Engineer: The target is the nitrate reductase molybdenum cofactor assembly chaperone from Bacilli: MIDFEQLARQKVGFVYLARLIDYPDEALQSADFLAEFEAKYPDTPQKPDLLAFLKQQRVKPLTALQQEYASLFDLNKRFTLYLSYYRYEDSRERGSLLAKLKMLFEMFGVSLASNELSDYLPLLLEFLAFSEWENDDRRQDLELVFQVIEDGTYHILQNIREYENEPYLNLIRLIRNEVQNCLVKKEEI

The starting nanobody, numbered sequentially, is: DVQLVESGGGLVNPGGSLRLSCAASGRTFSKLSMGWFRQAPGKEREFVVAIFGNGLTNDAVSLEGRFTISRDNAKNTVYLQINSLRPEDTAVYYCASARYPNLILPRKPSGYDYWGQGTLVTVSS

Backbone model:
Amino acid sequence: MIDFEQLARQKVGFVYLARLIDYPDEALQSADFLAEFEAKYPDTPQKPDLLAFLKQQRVKPLTALQQEYASLFDLNKRFTLYLSYYRYEDSRERGSLLAKLKMLFEMFGVSLASNELSDYLPLLLEFLAFSEWENDDRRQDLELVFQVIEDGTYHILQNIREYENEPYLNLIRLIRNEVQNCLVKKEEI
Amino acid sequence: DVQLVESGGGLVNPGGSLRLSCAASGRTFSKLSMGWFRQAPGKEREFVVAIFGNGLTNDAVSLEGRFTISRDNAKNTVYLQINSLRPEDTAVYYCASARYPNLILPRKPSGYDYWGQGTLVTVSS
């Protein structure tokens, strides 16, 4: 169950999380981006570690960052950021899920570029940032996005053992925690 | 110091055409999503059309394809071509830009970080 008050507070944060986990570009390394992150990212328990990630990665040569990103996420199906792949691979069921996500985006006031699959993690985070659910009785349908992120990040982190020192995989853990913080805790005994 | 400056507004007859320009300065906008919004008197700002950094476009379906966006990266300028103008198209037209490259296109003003001052288009009745 989604905590919509917490989701509203975290919307700005999802903009920055999407930038951090997307393919690195020069904007990521700018002094303006670091300053804006520090000023605008919500004060969550994960913020100090997210700031440490940004400070660590931004001093690397851009080409080295891009190679690190591609070797983890583009060339290795164990860590793909197309999150429904882990459960469905190239099945018909995955096609149905991708279509459902695309319809959900249109329902809540966003469009996507035709070149990107709807289960791409940076895109899902942008959807959480920009979706217009505040006055929509259908807003519980956003749970589909949370389920896709939860399931996909769980599978990524199960394969982390030989990559435990990779900054991008630690970022996945931080993103998973931030998304989980937007859920109501149900299991209290 | 990012600035967006719209121009090309004015008075036009119904059925006419108009081309608006949005000159951007202070940074390069070639990889950023940019869009046009409009605000009629007493109404909220509404989405008209936008262009992604990769050149793909998305327009408001209710406008029936009469509004076309284009980009000239050499001039750091975005254009809005308005055809078959109707009196209900009378509004202040605003250029807007995202701060960072986006993978999705918000259709509400809250999804955009930089705004111009607007240019008035009046379609005579």

Analyst: Every structure and outcome here is computed, and none has been measured experimentally.

Engineer: What do N58D and L105P do to the nanobody?

Analyst: They are predicted to weaken binding greatly, leaving no reliable pose. Binder Asn58 and the Leu105 backbone both hydrogen-bond to target Ser111. Proline lacks an amide hydrogen, so it may break that backbone pairing.

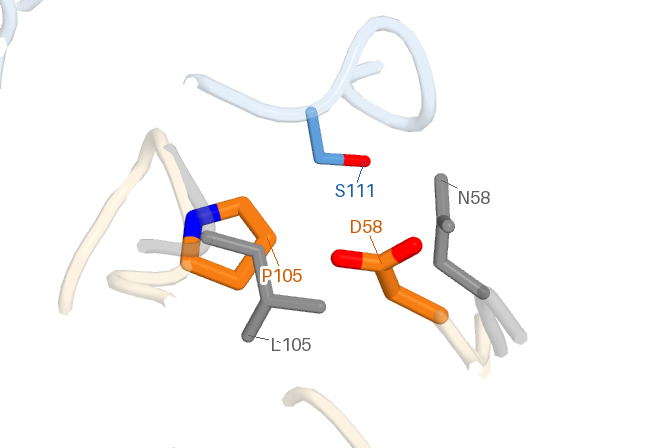
L105P and N58D beside target Ser111, with old side chains gray, new ones orange and target residues blue. Here and below, any dashes link polar atoms that lie close in one sampled model; the text counts only contacts that most of the models share.

Engineer: What about Y100Q with L105F?

Analyst: The pair is computed to be highly unfavorable, with no dependable placement. Binder Tyr100 lies against target Arg19 and Phe33 and hydrogen-bonds to Glu36. Glutamine probably cannot replace that ring surface, though Phe105 is a confounder.

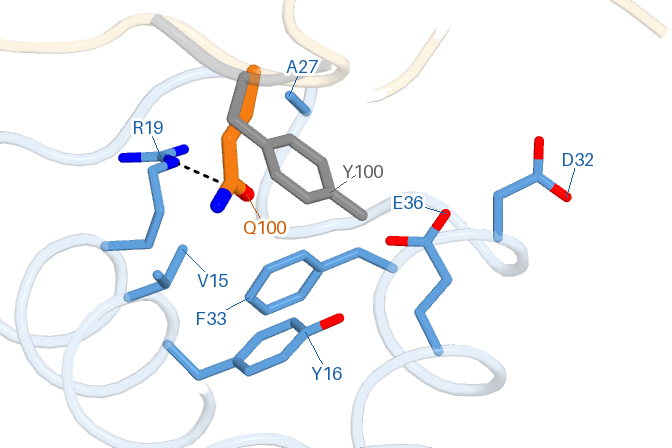
Y100Q with target Arg19, Phe33 and Glu36.

Engineer: And N58W with R99E?

Analyst: Expect sharply reduced affinity and no trustworthy pose. Binder Arg99 forms a salt bridge with target Glu36, which glutamate would likely repel despite nearby Lys40. Tryptophan also replaces the binder asparagine that bonds to target Ser111.

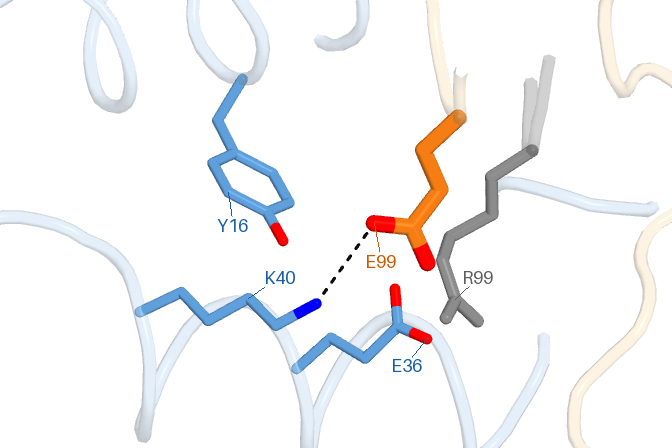
R99E with target Tyr16, Glu36 and Lys40.

Engineer: How do P101G and P106I fare?

Analyst: Predicted binding weakens drastically, and the pose becomes uncertain. Binder Pro101 bonds through its backbone to target Arg19, while Pro106 rests on target Phe130. Removing both prolines may loosen the CDR3 loop.

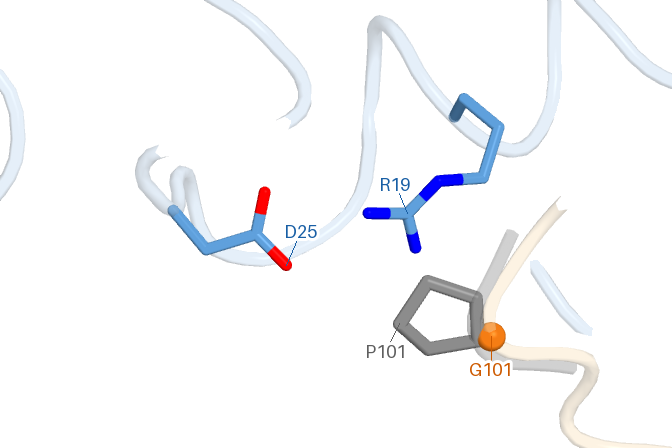
P101G with target Arg19 and Asp25.

Engineer: Suppose we make R99Q and R107A.

Analyst: That design is computed to be very unfavorable and finds no convincing pose. The binder gives up salt bridges to target Glu36 and Glu106, respectively. Either loss could matter.

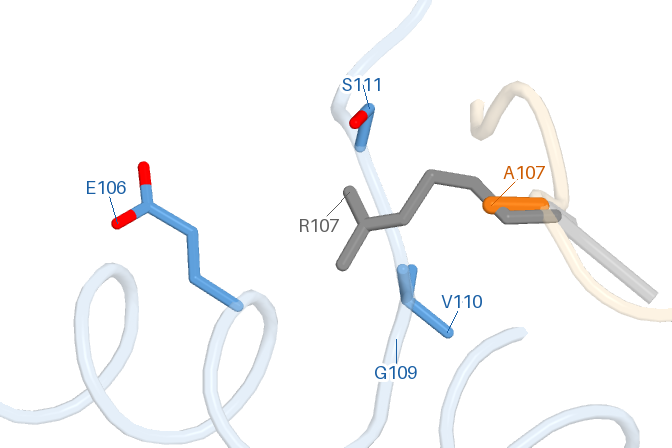
R107A with target Glu106, Gly109, Val110 and Ser111.

Engineer: What happens with N54R and G111S?

Analyst: Affinity is expected to fall steeply, with no credible pose. Binder Asn54 only grazes target Ala113 and Asn115, and binder Gly111 brushes target Phe130. Such faint contacts don't explain the result.

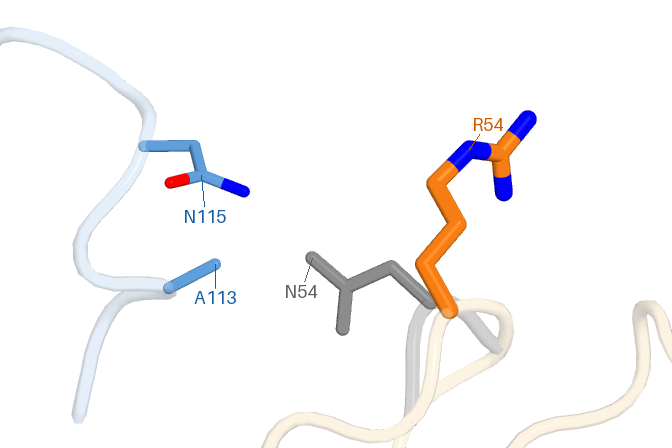
N54R with target Ala113 and Asn115.

Engineer: And F52L plus I104L?

Analyst: They are predicted to strengthen binding, and this design becomes the incumbent. In CDR2, binder residue 52 shifts from target Leu112 and Ala113 to Ala113 and Ser114. Binder Leu104 keeps isoleucine's contacts with target Val110, Leu112, Leu123 and Glu126, but trades Phe130 for Phe105 and Phe127. Leucine's shape may suit this hydrophobic pocket better, although neither change is isolated and binder Lys31 also gains a salt bridge to target Glu26.

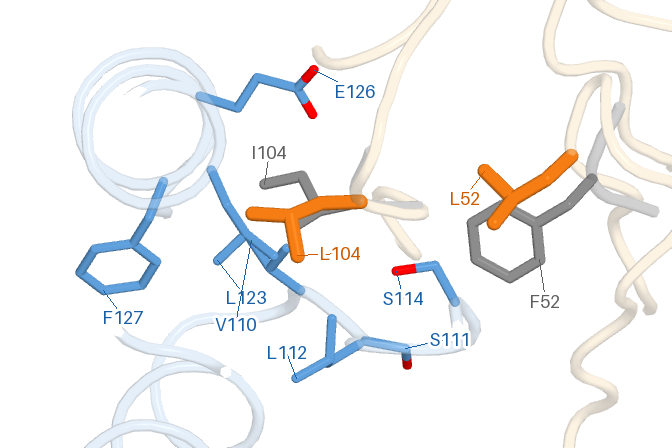
I104L and F52L with target Val110, Leu112, Ser114, Leu123 and Phe127.

Engineer: From that incumbent, what do L56M and L103P give?

Analyst: A large reduction in expected affinity, without a reliable pose. Binder Leu56 touches target Ala113 and Ser114. Binder Leu103 nestles against target Tyr120, Pro122 and Leu123, and its backbone bonds to Ser114 and Glu126, an arrangement proline probably disrupts.

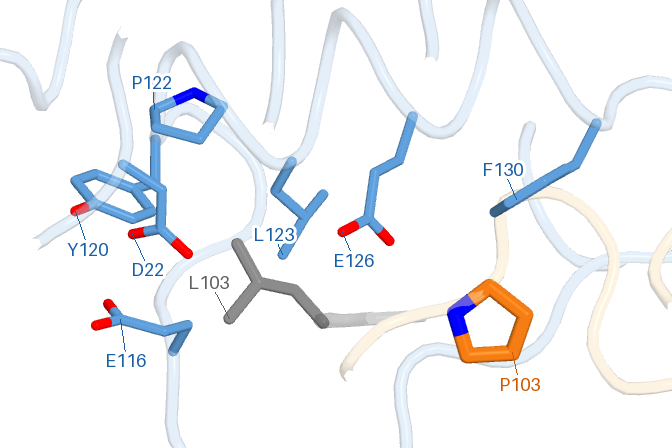
L103P with target Tyr120, Pro122, Leu123 and Glu126.

Engineer: How about L104E and P106I?

Analyst: These are computed to be strongly unfavorable, and the nanobody docks differently. Binder Ile106 still meets target Phe130, but Glu104 holds no stable contact. A carboxylate likely suits neither the hydrophobic pocket nor neighboring target Glu126.

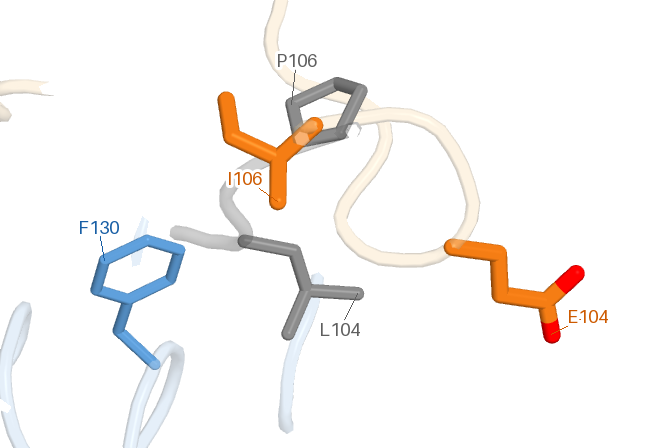
L104E and P106I with target Phe130.

Engineer: What comes of L103F with S110P?

Analyst: Predicted binding is essentially unchanged, so the incumbent stays. Binder Phe103 keeps leucine's packing and adds target Asp22 and Glu116. Binder Pro110 leans on target Glu132, where serine made a hydrogen bond. Elsewhere, binder Arg27 gains a salt bridge to target Asp32 while Lys31 loses its own, so gains and losses may cancel.

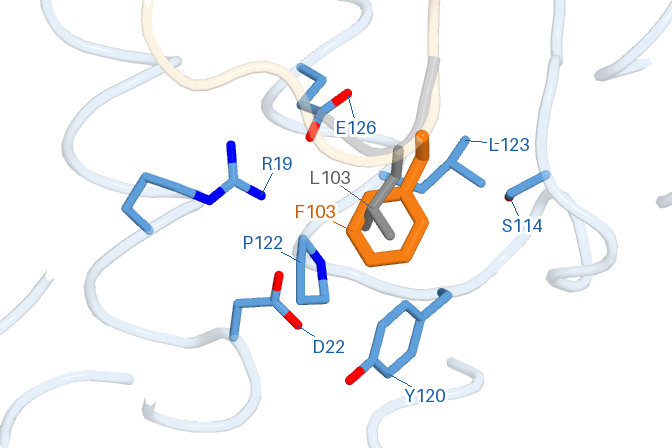
L103F with target Asp22, Tyr120, Pro122, Leu123 and Glu126.

Engineer: And L56I with R107K?

Analyst: This pair is expected to reduce affinity. Binder Lys107 retains the salt bridge to target Glu106 and backbone pairing with Gly109, but loses arginine's hydrogen bonds to Ser111 and the Glu106 and Val110 backbones. Charge alone may not replace arginine's forked head. However, binder residues 52, 56 and 103 also lose target Ser114.

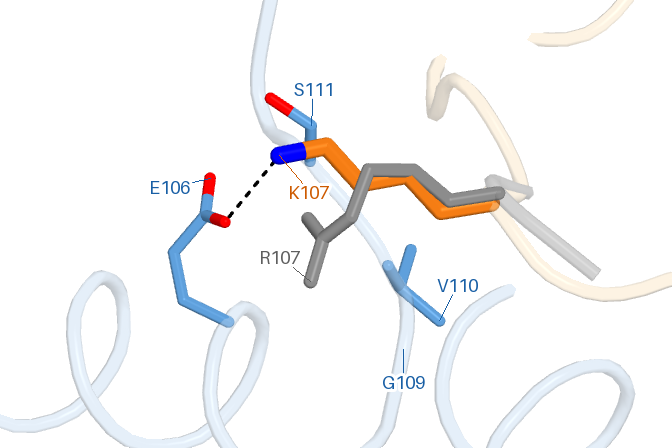
R107K with target Glu106, Gly109, Val110 and Ser111.

Engineer: Where do L105V and P106W lead?

Analyst: To much weaker predicted binding and a shifted pose. Binder Trp106 keeps target Phe130 and bonds to Glu126, but Val105 loses leucine's hold on target Ser111 and Ala113. The bulky tryptophan or the branched valine may displace the loop.

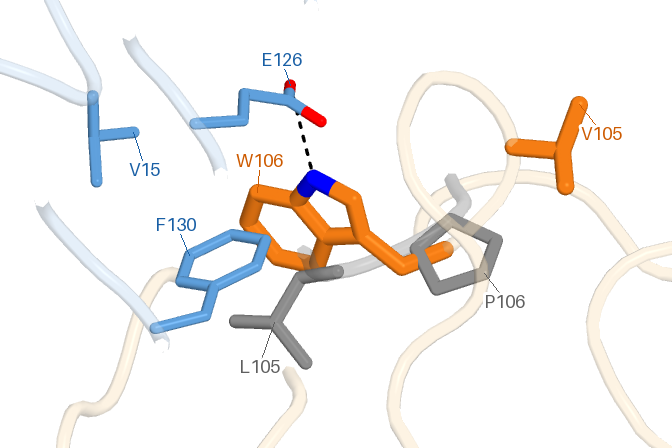
P106W and L105V with target Val15, Glu126 and Phe130.

Engineer: What about Y100F and L105F?

Analyst: Together they are expected to enhance affinity, making this the new incumbent. Binder Phe100 keeps tyrosine's contacts with target Tyr16, Arg19 and Phe33, and packs against Glu36 instead of hydrogen-bonding to it. Binder Phe105 preserves the backbone pairing with target Ser111 and now covers that residue as well as Ala113. Binder Lys31 and Leu52 lose their contacts. Since L105F fared badly alongside Y100Q, the ring at 100 probably matters more than its hydroxyl, though the backgrounds differ.

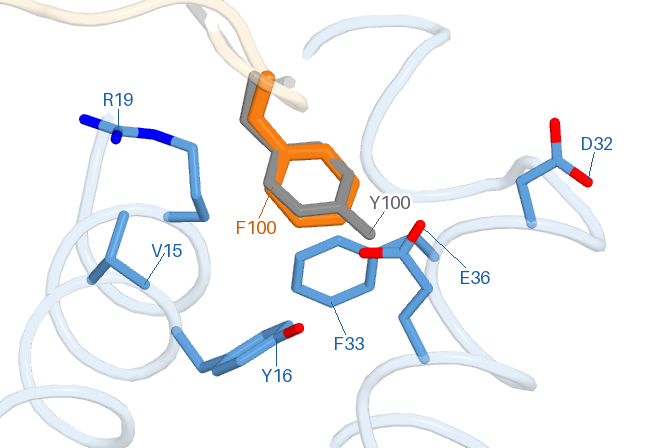
Y100F with target Tyr16, Arg19, Phe33 and Glu36.

Engineer: On that background, what do F105W and R107I do?

Analyst: They are computed to be heavily unfavorable, though both backbone pairings survive. Binder Trp105 still touches target Ala113 but no longer packs against Ser111. Binder Ile107 lies along target Gly109 to Ser111 without arginine's hydrogen bond to Ser111. An oversized ring or the lost polar head could be responsible.

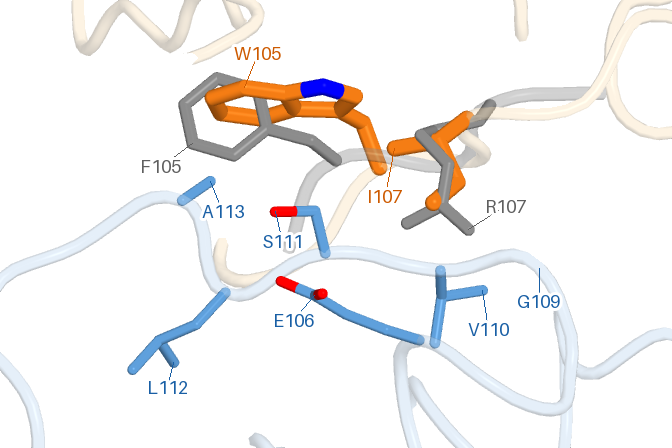
F105W and R107I with target Glu106 and Gly109 through Ala113.

Engineer: And R99Y with L103Y?

Analyst: Binding is predicted to weaken. Binder Tyr103 keeps leucine's contacts, reaches target Glu116 and hydrogen-bonds to Asp22. Binder Tyr99, however, only skims the target, and the salt bridge to target Glu36 disappears. Because a ring at 103 was tolerated earlier, the lost arginine is the likelier cause.

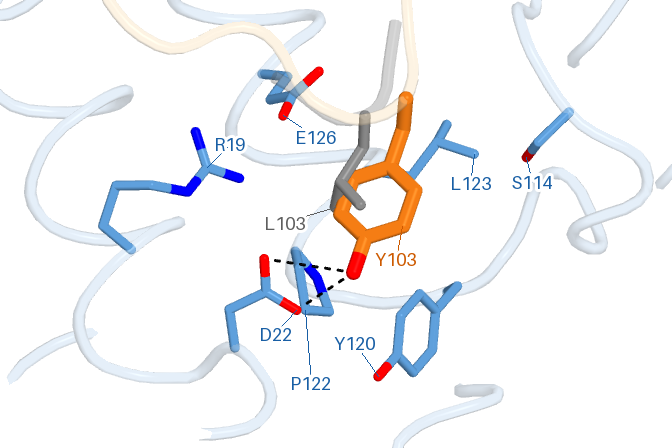
L103Y with target Asp22, Tyr120, Pro122, Leu123 and Glu126.

Engineer: How does L103P do with G111S?

Analyst: Expected affinity drops greatly, and the nanobody sits differently. Binder Pro103 leaves the target's Tyr120 patch and loses the Glu126 backbone bond, plausibly because it has no amide hydrogen. Binder Ser111 makes no lasting contact, where glycine brushed target Phe130.

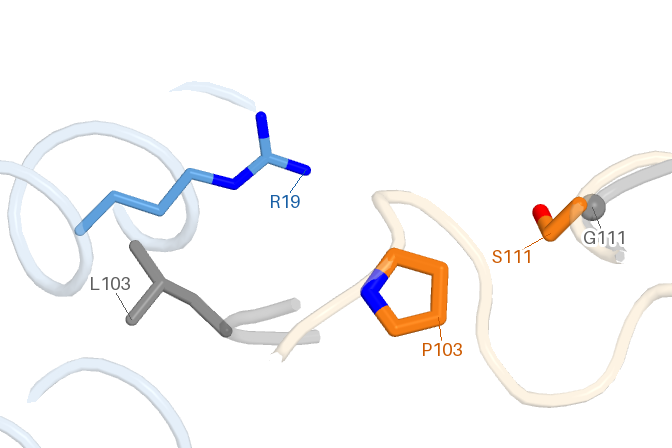
L103P and G111S with target Arg19.

Engineer: Which design is best overall?

Analyst: The one carrying F52L, I104L, Y100F and L105F, predicted to bind far more strongly than the start through a confidently modelled interface: DVQLVESGGGLVNPGGSLRLSCAASGRTFSKLSMGWFRQAPGKEREFVVAILGNGLTNDAVSLEGRFTISRDNAKNTVYLQINSLRPEDTAVYYCASARFPNLLFPRKPSGYDYWGQGTLVTVSS

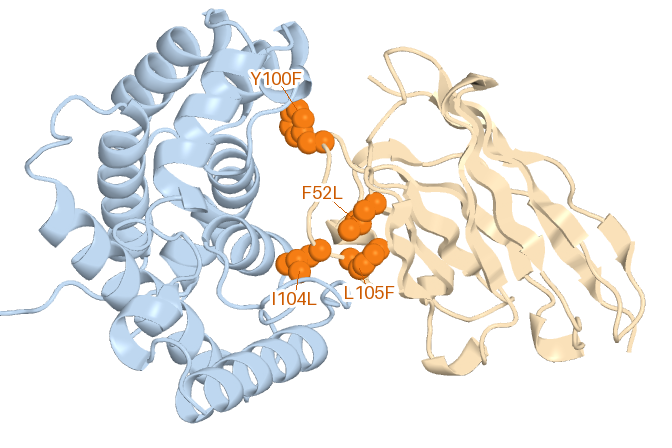
The final complex, with the target pale blue, the binder pale orange and changed side chains as orange spheres.

Engineer: So what does this target want from a binder?

Analyst: The predictions favor an interface carried by CDR3. They favor a binder aromatic ring at 100 against target Tyr16, Arg19 and Phe33, and leucine at 104 among target Val110, Leu112, Leu123 and Phe127. Binder position 103 takes leucine, and apparently a ring, beside target Tyr120 and Pro122. Binder Phe105 suits target Ser111 and Ala113, with Pro106 against Phe130.

Polar contacts frame this core: binder Arg99 with target Glu36, the binder's 103 and 104 backbones with target Glu126, and its 105 and 107 backbones with target Ser111 and Gly109. Arginine at 107 also appears preferred.

The predictions disfavor binder designs with proline at 103 or 105, a negative charge at 104, tryptophan at 105, or replacements for Arg99, Arg107, Pro106 or Gly111. Since all changes come in pairs, each individual preference remains an inference.